Client: The target is bacterial PurS, a subunit of phosphoribosylformylglycinamidine synthase: MRYNIRIAVERKKGVADPEGKTIFEALGRLGYEKVKSVRVAKLFDVVINAKNENEAKSVAEEISERVLSNPVIETFTILSISETGDGGNE

The starting antibody Fv is: VH: EVQLVESGGGLVQPGGSLRLSCAASGFTISDHTIHWVRQAPGKGLEWVASILIGEDLISYADSVKGRFTISADTSKNTAYLQMNSLRAEDTAVYYCARGPYSLFLFYMDYWGQGTLVTVSS VL: DIQMTQSPSSLSASVGDRVTITCRASQSNSYNLAWYQQKPGKAPKLLIYSADKLQSGVPSRFSGSRSGTDFTLTISSLQPEDFATYYCQQFDYSNSIWITFGQGTKVEIK

Folding the sequences together gives this model.
Amino acid sequence: MRYNIRIAVERKKGVADPEGKTIFEALGRLGYEKVKSVRVAKLFDVVINAKNENEAKSVAEEISERVLSNPVIETFTILSISETGDGGNE
Amino acid sequence: EVQLVESGGGLVQPGGSLRLSCAASGFTISDHTIHWVRQAPGKGLEWVASILIGEDLISYADSVKGRFTISADTSKNTAYLQMNSLRAEDTAVYYCARGPYSLFLFYMDYWGQGTLVTVSS
Amino acid sequence: DIQMTQSPSSLSASVGDRVTITCRASQSNSYNLAWYQQKPGKAPKLLIYSADKLQSGVPSRFSGSRSGTDFTLTISSLQPEDFATYYCQQFDYSNSIWITFGQGTKVEIK
Repeated sequence: MRYNIRIAVERKKGVADPEGKTIFEALGRLGYEKVKSVRVAKLFDVVINAKNENEAKSVAEEISERVLSNPVIETFTILSISETGDGGNE
Repeated sequence: EVQLVESGGGLVQPGGSLRLSCAASGFTISDHTIHWVRQAPGKGLEWVASILIGEDLISYADSVKGRFTISADTSKNTAYLQMNSLRAEDTAVYYCARGPYSLFLFYMDYWGQGTLVTVSS
Repeated sequence: DIQMTQSPSSLSASVGDRVTITCRASQSNSYNLAWYQQKPGKAPKLLIYSADKLQSGVPSRFSGSRSGTDFTLTISSLQPEDFATYYCQQFDYSNSIWITFGQGTKVEIK
């Protein structure tokens, strides 16, 4: 079965966010003075073929820890797990 | 020891204002999310507002938006809920609770004991 | 709006019984459901976070599980101190930052 899994990866407290800082400074140069901060996180939509949801979850947790995040400076959160409803997959 | 102590509850007339405090000890509030959750007498839990203090990220329930303001003073390790234009349906025990430093996780691992707010004539 | 439907609203049970409480989300496949215990006159206490993770210091007779939009809290062998009201709690990203509690399940002594 095919599962769509949404995973967020965010920096731990105290870890620098240079992309967020760069975007914030650019917004200031463009005159968006009402914007007071920008913080960036990564969002992954992953499609996993698995026998069941528990297998899909296990694969998602493994790749999140080993590949999608750096656990020294980041944490991951599984936001959703859904079986795809394309109905035409045979 | 992690503790949260609410204060500032009391009796207030409709249309009035009240400021609640949530004094934290055993942890630094800027390392966490702080939530306000209320419970009307004999009723269930209702989320009110949240602040991720280190990011100044704030969210409100629709029922209080525009009337309530959540804030924090990191030098006092204290969060606040300013409540304006109070209504009878705001009558509840108000809890503050702590959550992780995260944009995505909002479970509440430590709670205070609550402070009662009564809005009546 | 995302709504949580918690069932049953109350149940009666004896010490030693297996108790199951269900929370159903209206549409979300969210993984971030928590369970809380509340005794009369006391603040809620976190039992389970992220659907199935046991909070530190919570007895192992409590467990959580998820199947689609159905979330279950199980007490494998009910103890005298477990008579309380239980709430589920969900955060949903699909509309805005939104935190919702279920209506509660009161577990009473039979």

Consultant: All structures and outcomes discussed here are computed predictions, plausible but unconfirmed by measurement.

Client: Numbering each chain sequentially, with H: and L: marking the antibody's heavy and light chains, what does H:Gly54Asp/L:Ala51Val do?

Consultant: It is predicted to strengthen binding, and becomes the parent for further swaps. In CDR-H2, where glycine had no stable contact, H:Asp54 forms a salt bridge with target Lys13, while H:Asp31 loses its own. The new pairing probably helps, though L:Val51, which has no stable contact, could contribute indirectly.

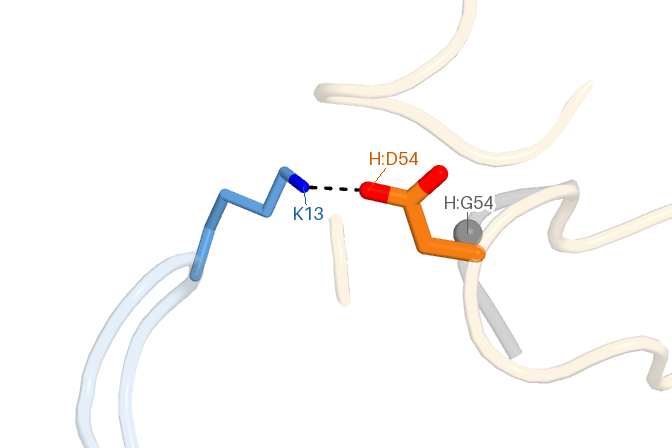
H:Gly54Asp beside Lys13, with the old side chain gray, the new one orange and target residues blue. Throughout, dashed lines are the polar contacts of just the one model drawn; the description keeps to bonds found in a majority of the models.

Client: What about H:Phe104Glu?

Consultant: Predicted affinity is far lower. This CDR-H3 phenylalanine rests against target Ala8, Glu10, Ala41, Thr77 and Leu79; with glutamate, no reliable binding arrangement emerges. A carboxylate presumably suits neither the nonpolar surface nor the neighboring acid.

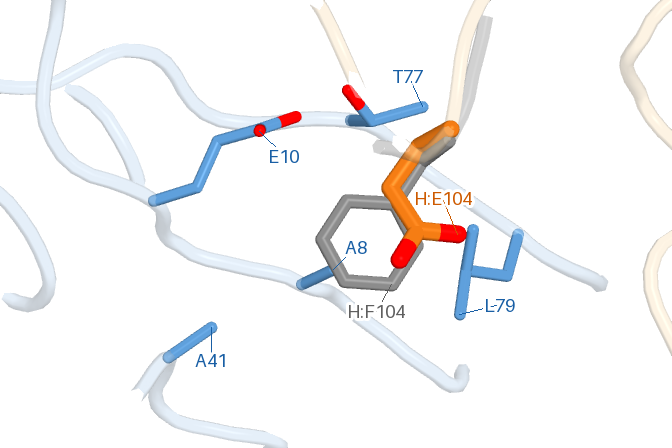
H:Phe104Glu with target Ala8, Glu10, Ala41, Thr77 and Leu79.

Client: And H:His32Tyr/H:Thr33Asn/H:Asp56Tyr/H:Leu103Phe?

Consultant: The modelled interface improves, making this the parent. H:Tyr56 lies against target Lys36, a contact aspartate lacked. H:Phe103 keeps leucine's backbone hydrogen bond to target Glu10 and its packing against Arg39. Neither CDR-H1 position engages the target steadily, and no swap can be credited alone.

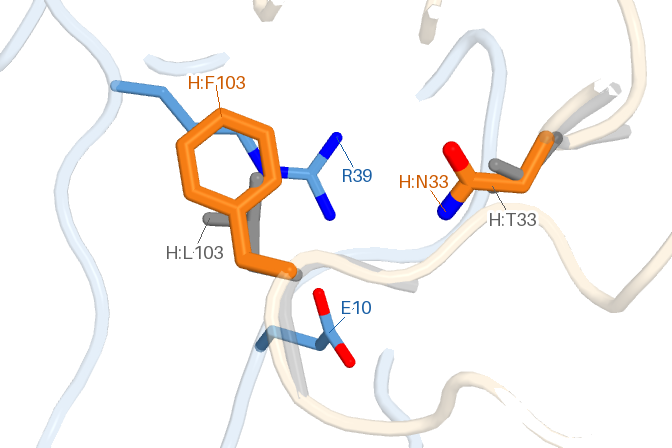
H:Leu103Phe/H:Thr33Asn with target Glu10 and Arg39.

Client: How does H:Tyr56Leu/H:Ser102Lys fare?

Consultant: It is a poorer predicted binder. Leucine gives up the contact with target Lys36. H:Lys102 reaches the backbone of target Phe76, but merely leans on Glu10, which serine hydrogen-bonded. Opposite charges evidently do not guarantee a salt bridge.

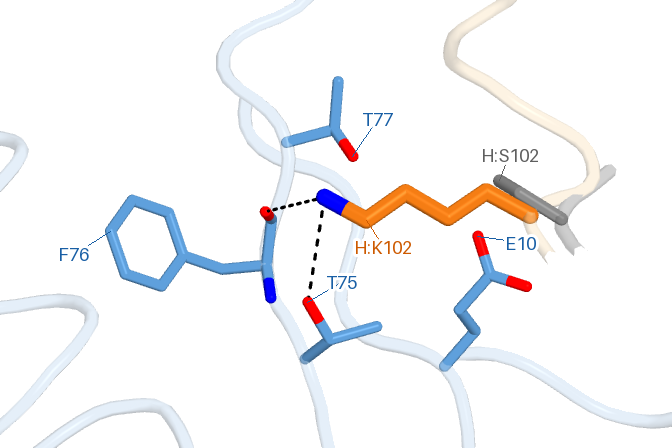
H:Ser102Lys with target Glu10, Thr75, Phe76 and Thr77.

Client: What happens with H:Asp54Leu/H:Phe104Leu/L:Ser28His/L:Asn29Leu?

Consultant: It is expected to reduce affinity sharply. The complex is too uncertain to read new contacts. Leucine cannot reproduce H:Asp54's salt bridge to target Lys13 or H:Phe104's broad aromatic face, so either swap could be responsible.

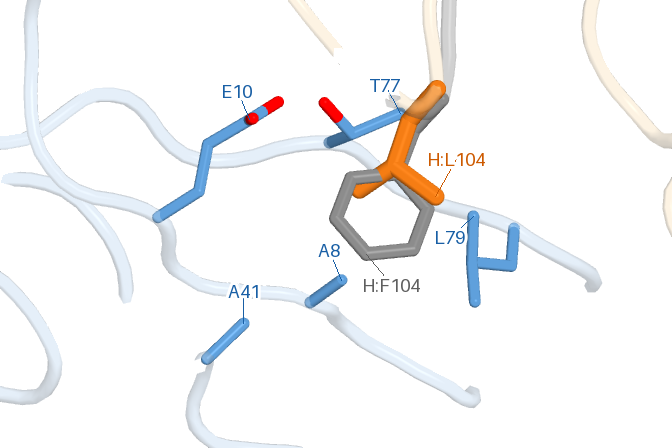
H:Phe104Leu with target Ala8, Glu10, Ala41, Thr77 and Leu79.

Client: And H:Tyr32His/H:Phe103Leu/H:Leu105Asn/H:Phe106Tyr?

Consultant: Predicted affinity is essentially unchanged, so the parent stays. H:Leu103 preserves the contacts with target Glu10 and Arg39, while H:Asn105 only grazes Thr77, where leucine packed. The other positions still lack stable contacts. These sites seem fairly tolerant.

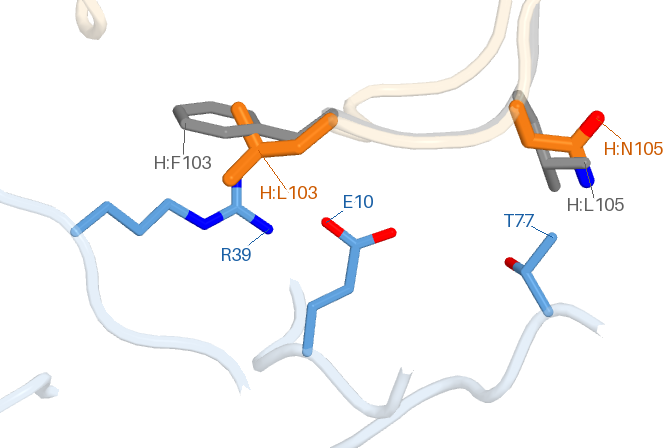
H:Phe103Leu/H:Leu105Asn with target Glu10, Arg39 and Thr77.

Client: What does H:Tyr101Phe/H:Ser102His do?

Consultant: The modelled interface deteriorates. H:Phe101 still meets target Lys13 and adds Arg39, but H:His102 trades the hydrogen bond to Glu10 for contact with Thr75. H:Phe104 also loses target Thr77, and L:Tyr93 loses Leu79, suggesting that the bulkier histidine displaces its surroundings.

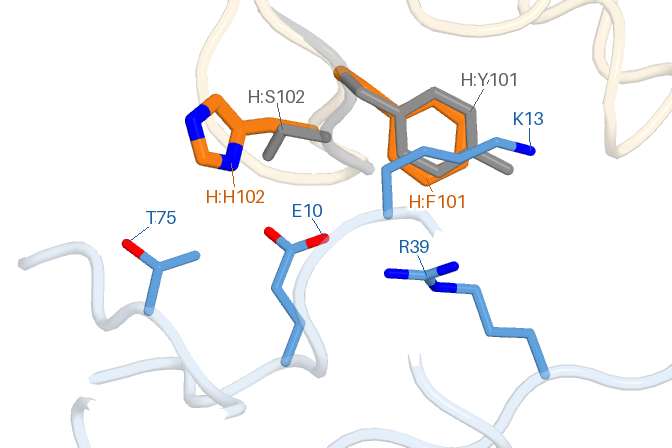
H:Tyr101Phe/H:Ser102His with target Glu10, Lys13, Arg39 and Thr75.

Client: How about L:Ser30Tyr/L:Asp52Thr?

Consultant: Predicted binding is about the same, and the parent is retained. In CDR-L2, threonine replaces the salt bridge to target Lys57 with a hydrogen bond. L:Lys53 no longer sits near that lysine, so reduced repulsion may compensate. L:Tyr30 finds no lasting partner.

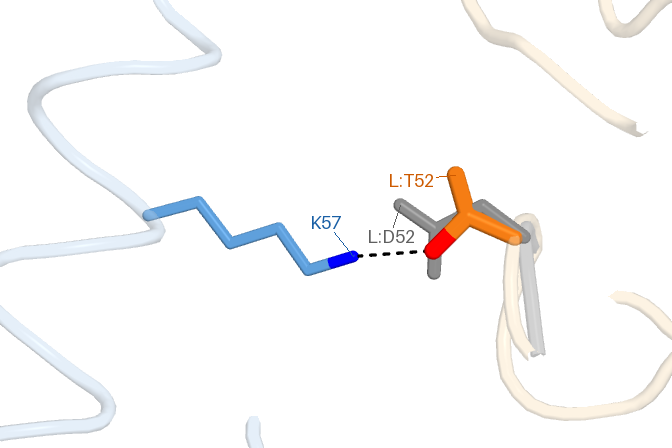
L:Asp52Thr with target Lys57.

Client: And H:Tyr101Trp/H:Phe103Glu/L:Ser28Leu/L:Tyr31Glu?

Consultant: This design is predicted to weaken binding. Both glutamates land near target acids: H:Glu103 by Glu10, and L:Glu31 by Glu53, although it also pairs with Lys57. Target Arg39 loses H:Phe103's packing and H:Glu55's salt bridge. These costs probably outweigh additions such as H:Trp101's contact with target Lys12.

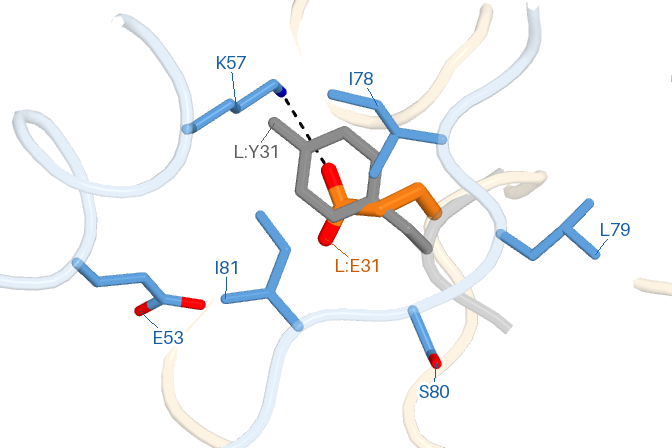
L:Tyr31Glu with target Glu53, Lys57 and Ile78 through Ile81.

Client: What comes of H:Ser30Thr/H:Asp31Ala/H:Asp54Gly/L:Asn32Asp?

Consultant: It is a much poorer predicted binder. Glycine removes the salt bridge to target Lys13, and L:Asp32 loses asparagine's hydrogen bond to the Ile78 backbone. The CDR-H1 contacts look unchanged, but removing both acids near target Lys13 is a likely cause.

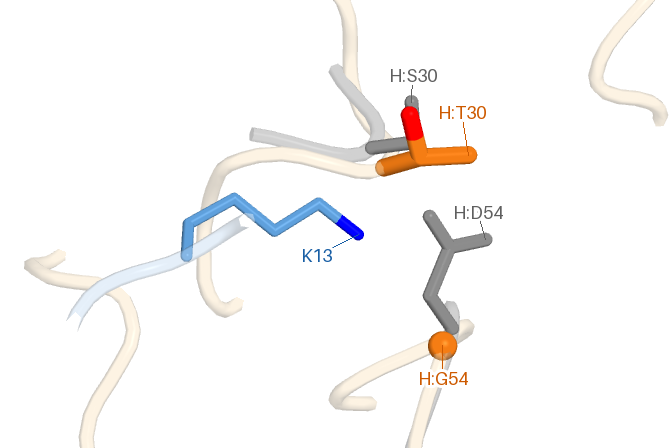
H:Ser30Thr/H:Asp54Gly with target Lys13.

Client: What about H:Tyr56Gly/H:Tyr101His/H:Phe104Ile/L:Asn32Phe?

Consultant: Predicted affinity falls steeply. The replaced residues contacted target Lys36, Lys13, the patch around Ala8 and the Ile78 backbone, respectively. The antibody can no longer be placed reliably, so the contacts cannot tell us which swap matters most.

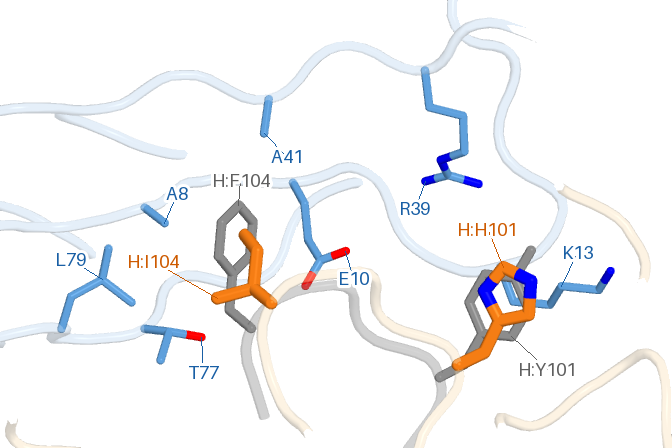
H:Phe104Ile/H:Tyr101His with target residues including Ala8, Glu10, Lys13 and Leu79.

Client: And H:Glu55Asp?

Consultant: That swap is expected to enhance affinity, and it joins the parent. Aspartate keeps the salt bridge to target Arg39, now packs against it, and adds a hydrogen bond to Ser37. H:Asp54 gains packing on target Lys13, although H:Ser30 loses its backbone bond there. The shorter acid seems to seat CDR-H2 more snugly.

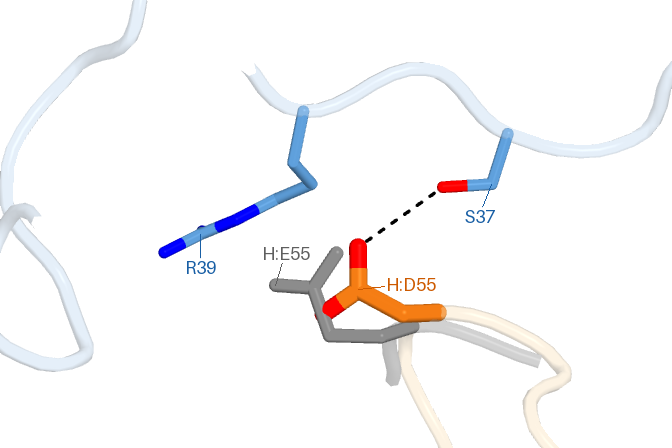
H:Glu55Asp with target Ser37 and Arg39.

Client: How does H:Phe103His/L:Tyr31Asn compare?

Consultant: Predicted affinity is lower. Histidine adds a hydrogen bond to target Glu10 but leaves Arg39. Asparagine adds one to the target's Ile78 backbone but loses tyrosine's packing against Lys57, Ser80 and Ile81. The new polar contacts apparently cannot repay the lost packing.

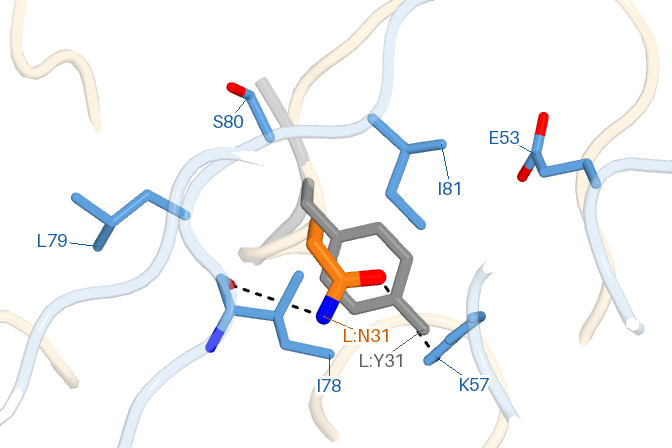
L:Tyr31Asn with target Glu53, Lys57 and Ile78 through Ile81.

Client: What about H:Ser30Asp/H:Ser102Asp/L:Ser28Arg/L:Tyr31Trp?

Consultant: The modelled interface deteriorates badly. H:Asp102 puts negative charge beside target Glu10 in place of serine's hydrogen bond, and H:Phe103's backbone bond to Glu10 disappears. L:Trp31 still packs but loses the backbone pairing with target Leu79. Repulsion and disturbed backbone bonding probably both contribute.

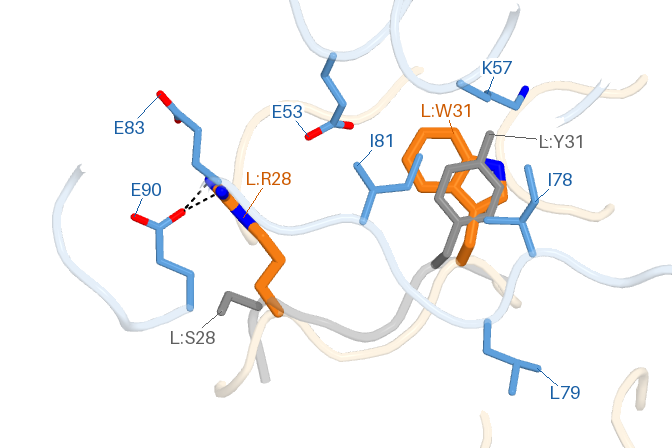
L:Tyr31Trp/L:Ser28Arg with target residues including Glu53, Lys57, Leu79 and Glu83.

Client: And H:Asp54Gln/H:Tyr101Gln?

Consultant: It is predicted to weaken binding greatly. Neutral H:Gln54 loses the salt bridge and packing with target Lys13, and H:Gln101 only brushes that lysine. H:Tyr32 gains a hydrogen bond to it, seemingly a poor substitute for an acid and an aromatic ring.

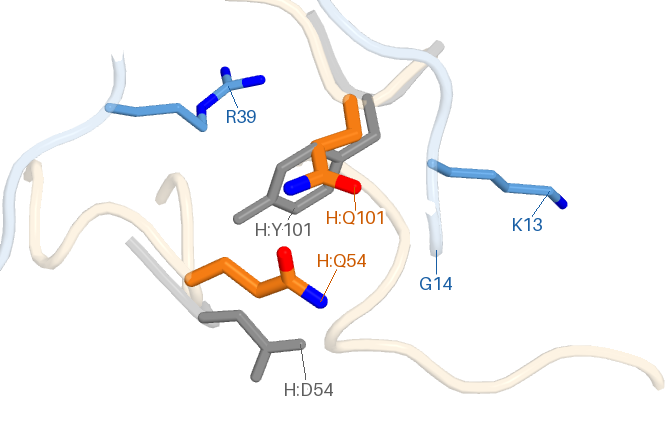
H:Tyr101Gln/H:Asp54Gln with target Lys13, Gly14 and Arg39.

Client: What does H:Met108Phe/L:Ile97Pro do?

Consultant: It gives a better predicted binder, which becomes the parent. Neither position, in CDR-H3 and CDR-L3 respectively, contacts the target steadily before or after. L:Asn29 gains a hydrogen bond to target Ser82, while L:Tyr31 loses its hydrogen bond to Lys57 and contact with Ser80, and L:Asn32 its bond to Ile78. These changes do not explain the gain; altered loop shape might.

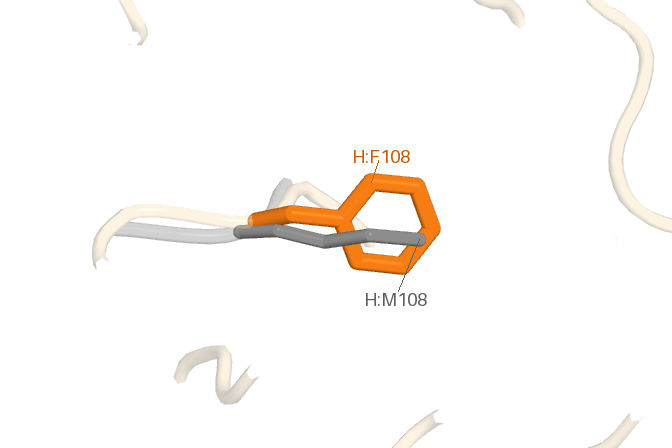
H:Met108Phe, with no target residue near enough to show.

Client: How about H:Tyr101His/H:Phe104Ile?

Consultant: Expected affinity is far lower. Histidine still meets target Lys13, but isoleucine covers only Ala8, Glu10 and Thr77, missing Ala41 and Leu79. H:Asp54 also loses its packing on target Lys13. Incomplete coverage of the patch is a plausible cause, though histidine may share the blame.

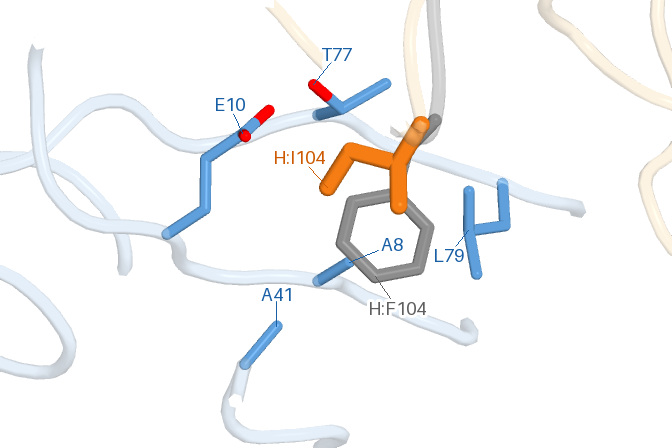
H:Phe104Ile with target Ala8, Glu10, Ala41, Thr77 and Leu79.

Client: And H:Asp54Glu/H:Tyr56Arg/H:Ser102Gly/L:Asn29Lys?

Consultant: This is expected to reduce affinity substantially. H:Glu54 touches target Lys13 without a salt bridge, suggesting that length matters as well as charge. H:Arg56 loses the contact with target Lys36, while H:Gly102 and L:Lys29 forfeit hydrogen bonds to Glu10 and Ser82.

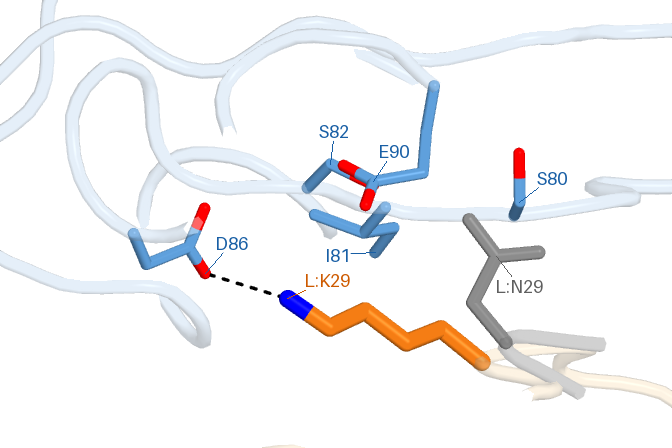
L:Asn29Lys with target residues including Ser80, Ile81 and Ser82.

Client: Which design comes out best overall?

Consultant: The parent carrying H:His32Tyr/H:Thr33Asn/H:Gly54Asp/H:Glu55Asp/H:Asp56Tyr/H:Leu103Phe/H:Met108Phe and L:Ala51Val/L:Ile97Pro. It is a far better predicted binder than the start, with a confidently modelled interface: VH: EVQLVESGGGLVQPGGSLRLSCAASGFTISDYNIHWVRQAPGKGLEWVASILIDDYLISYADSVKGRFTISADTSKNTAYLQMNSLRAEDTAVYYCARGPYSFFLFYFDYWGQGTLVTVSS VL: DIQMTQSPSSLSASVGDRVTITCRASQSNSYNLAWYQQKPGKAPKLLIYSVDKLQSGVPSRFSGSRSGTDFTLTISSLQPEDFATYYCQQFDYSNSPWITFGQGTKVEIK

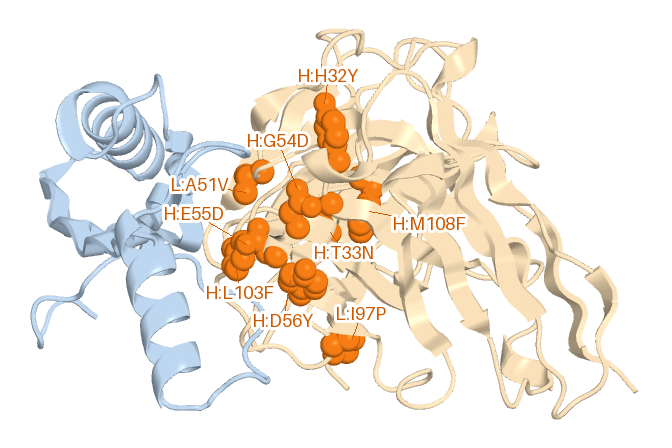
The final complex, with the target pale blue, the binder pale orange and side chains changed from the start as orange spheres.

Client: So what does this target want from a binder?

Consultant: The predictions favor an aromatic ring, H:Phe104, over the target patch around Ala8, Ala41 and Leu79, with a small hydrogen-bond donor, H:Ser102, beside Glu10. The target's basic loop residues suit short acids and rings: H:Asp54 and H:Tyr101 at Lys13, H:Asp55 at Arg39, and H:Tyr56 at Lys36. Either H:Phe103 or H:Leu103 supplies packing against Arg39. L:Tyr31 covers target Lys57, Ile78 and Ile81 while pairing backbones with Leu79.

They disfavor acids beside target Glu10 or Glu53, smaller replacements for H:Phe104, bulk at H:Ser102, losing the Lys13 salt bridge, and trading aromatic packing for polar contacts. Most swaps come in groups, so these individual preferences remain largely inferences.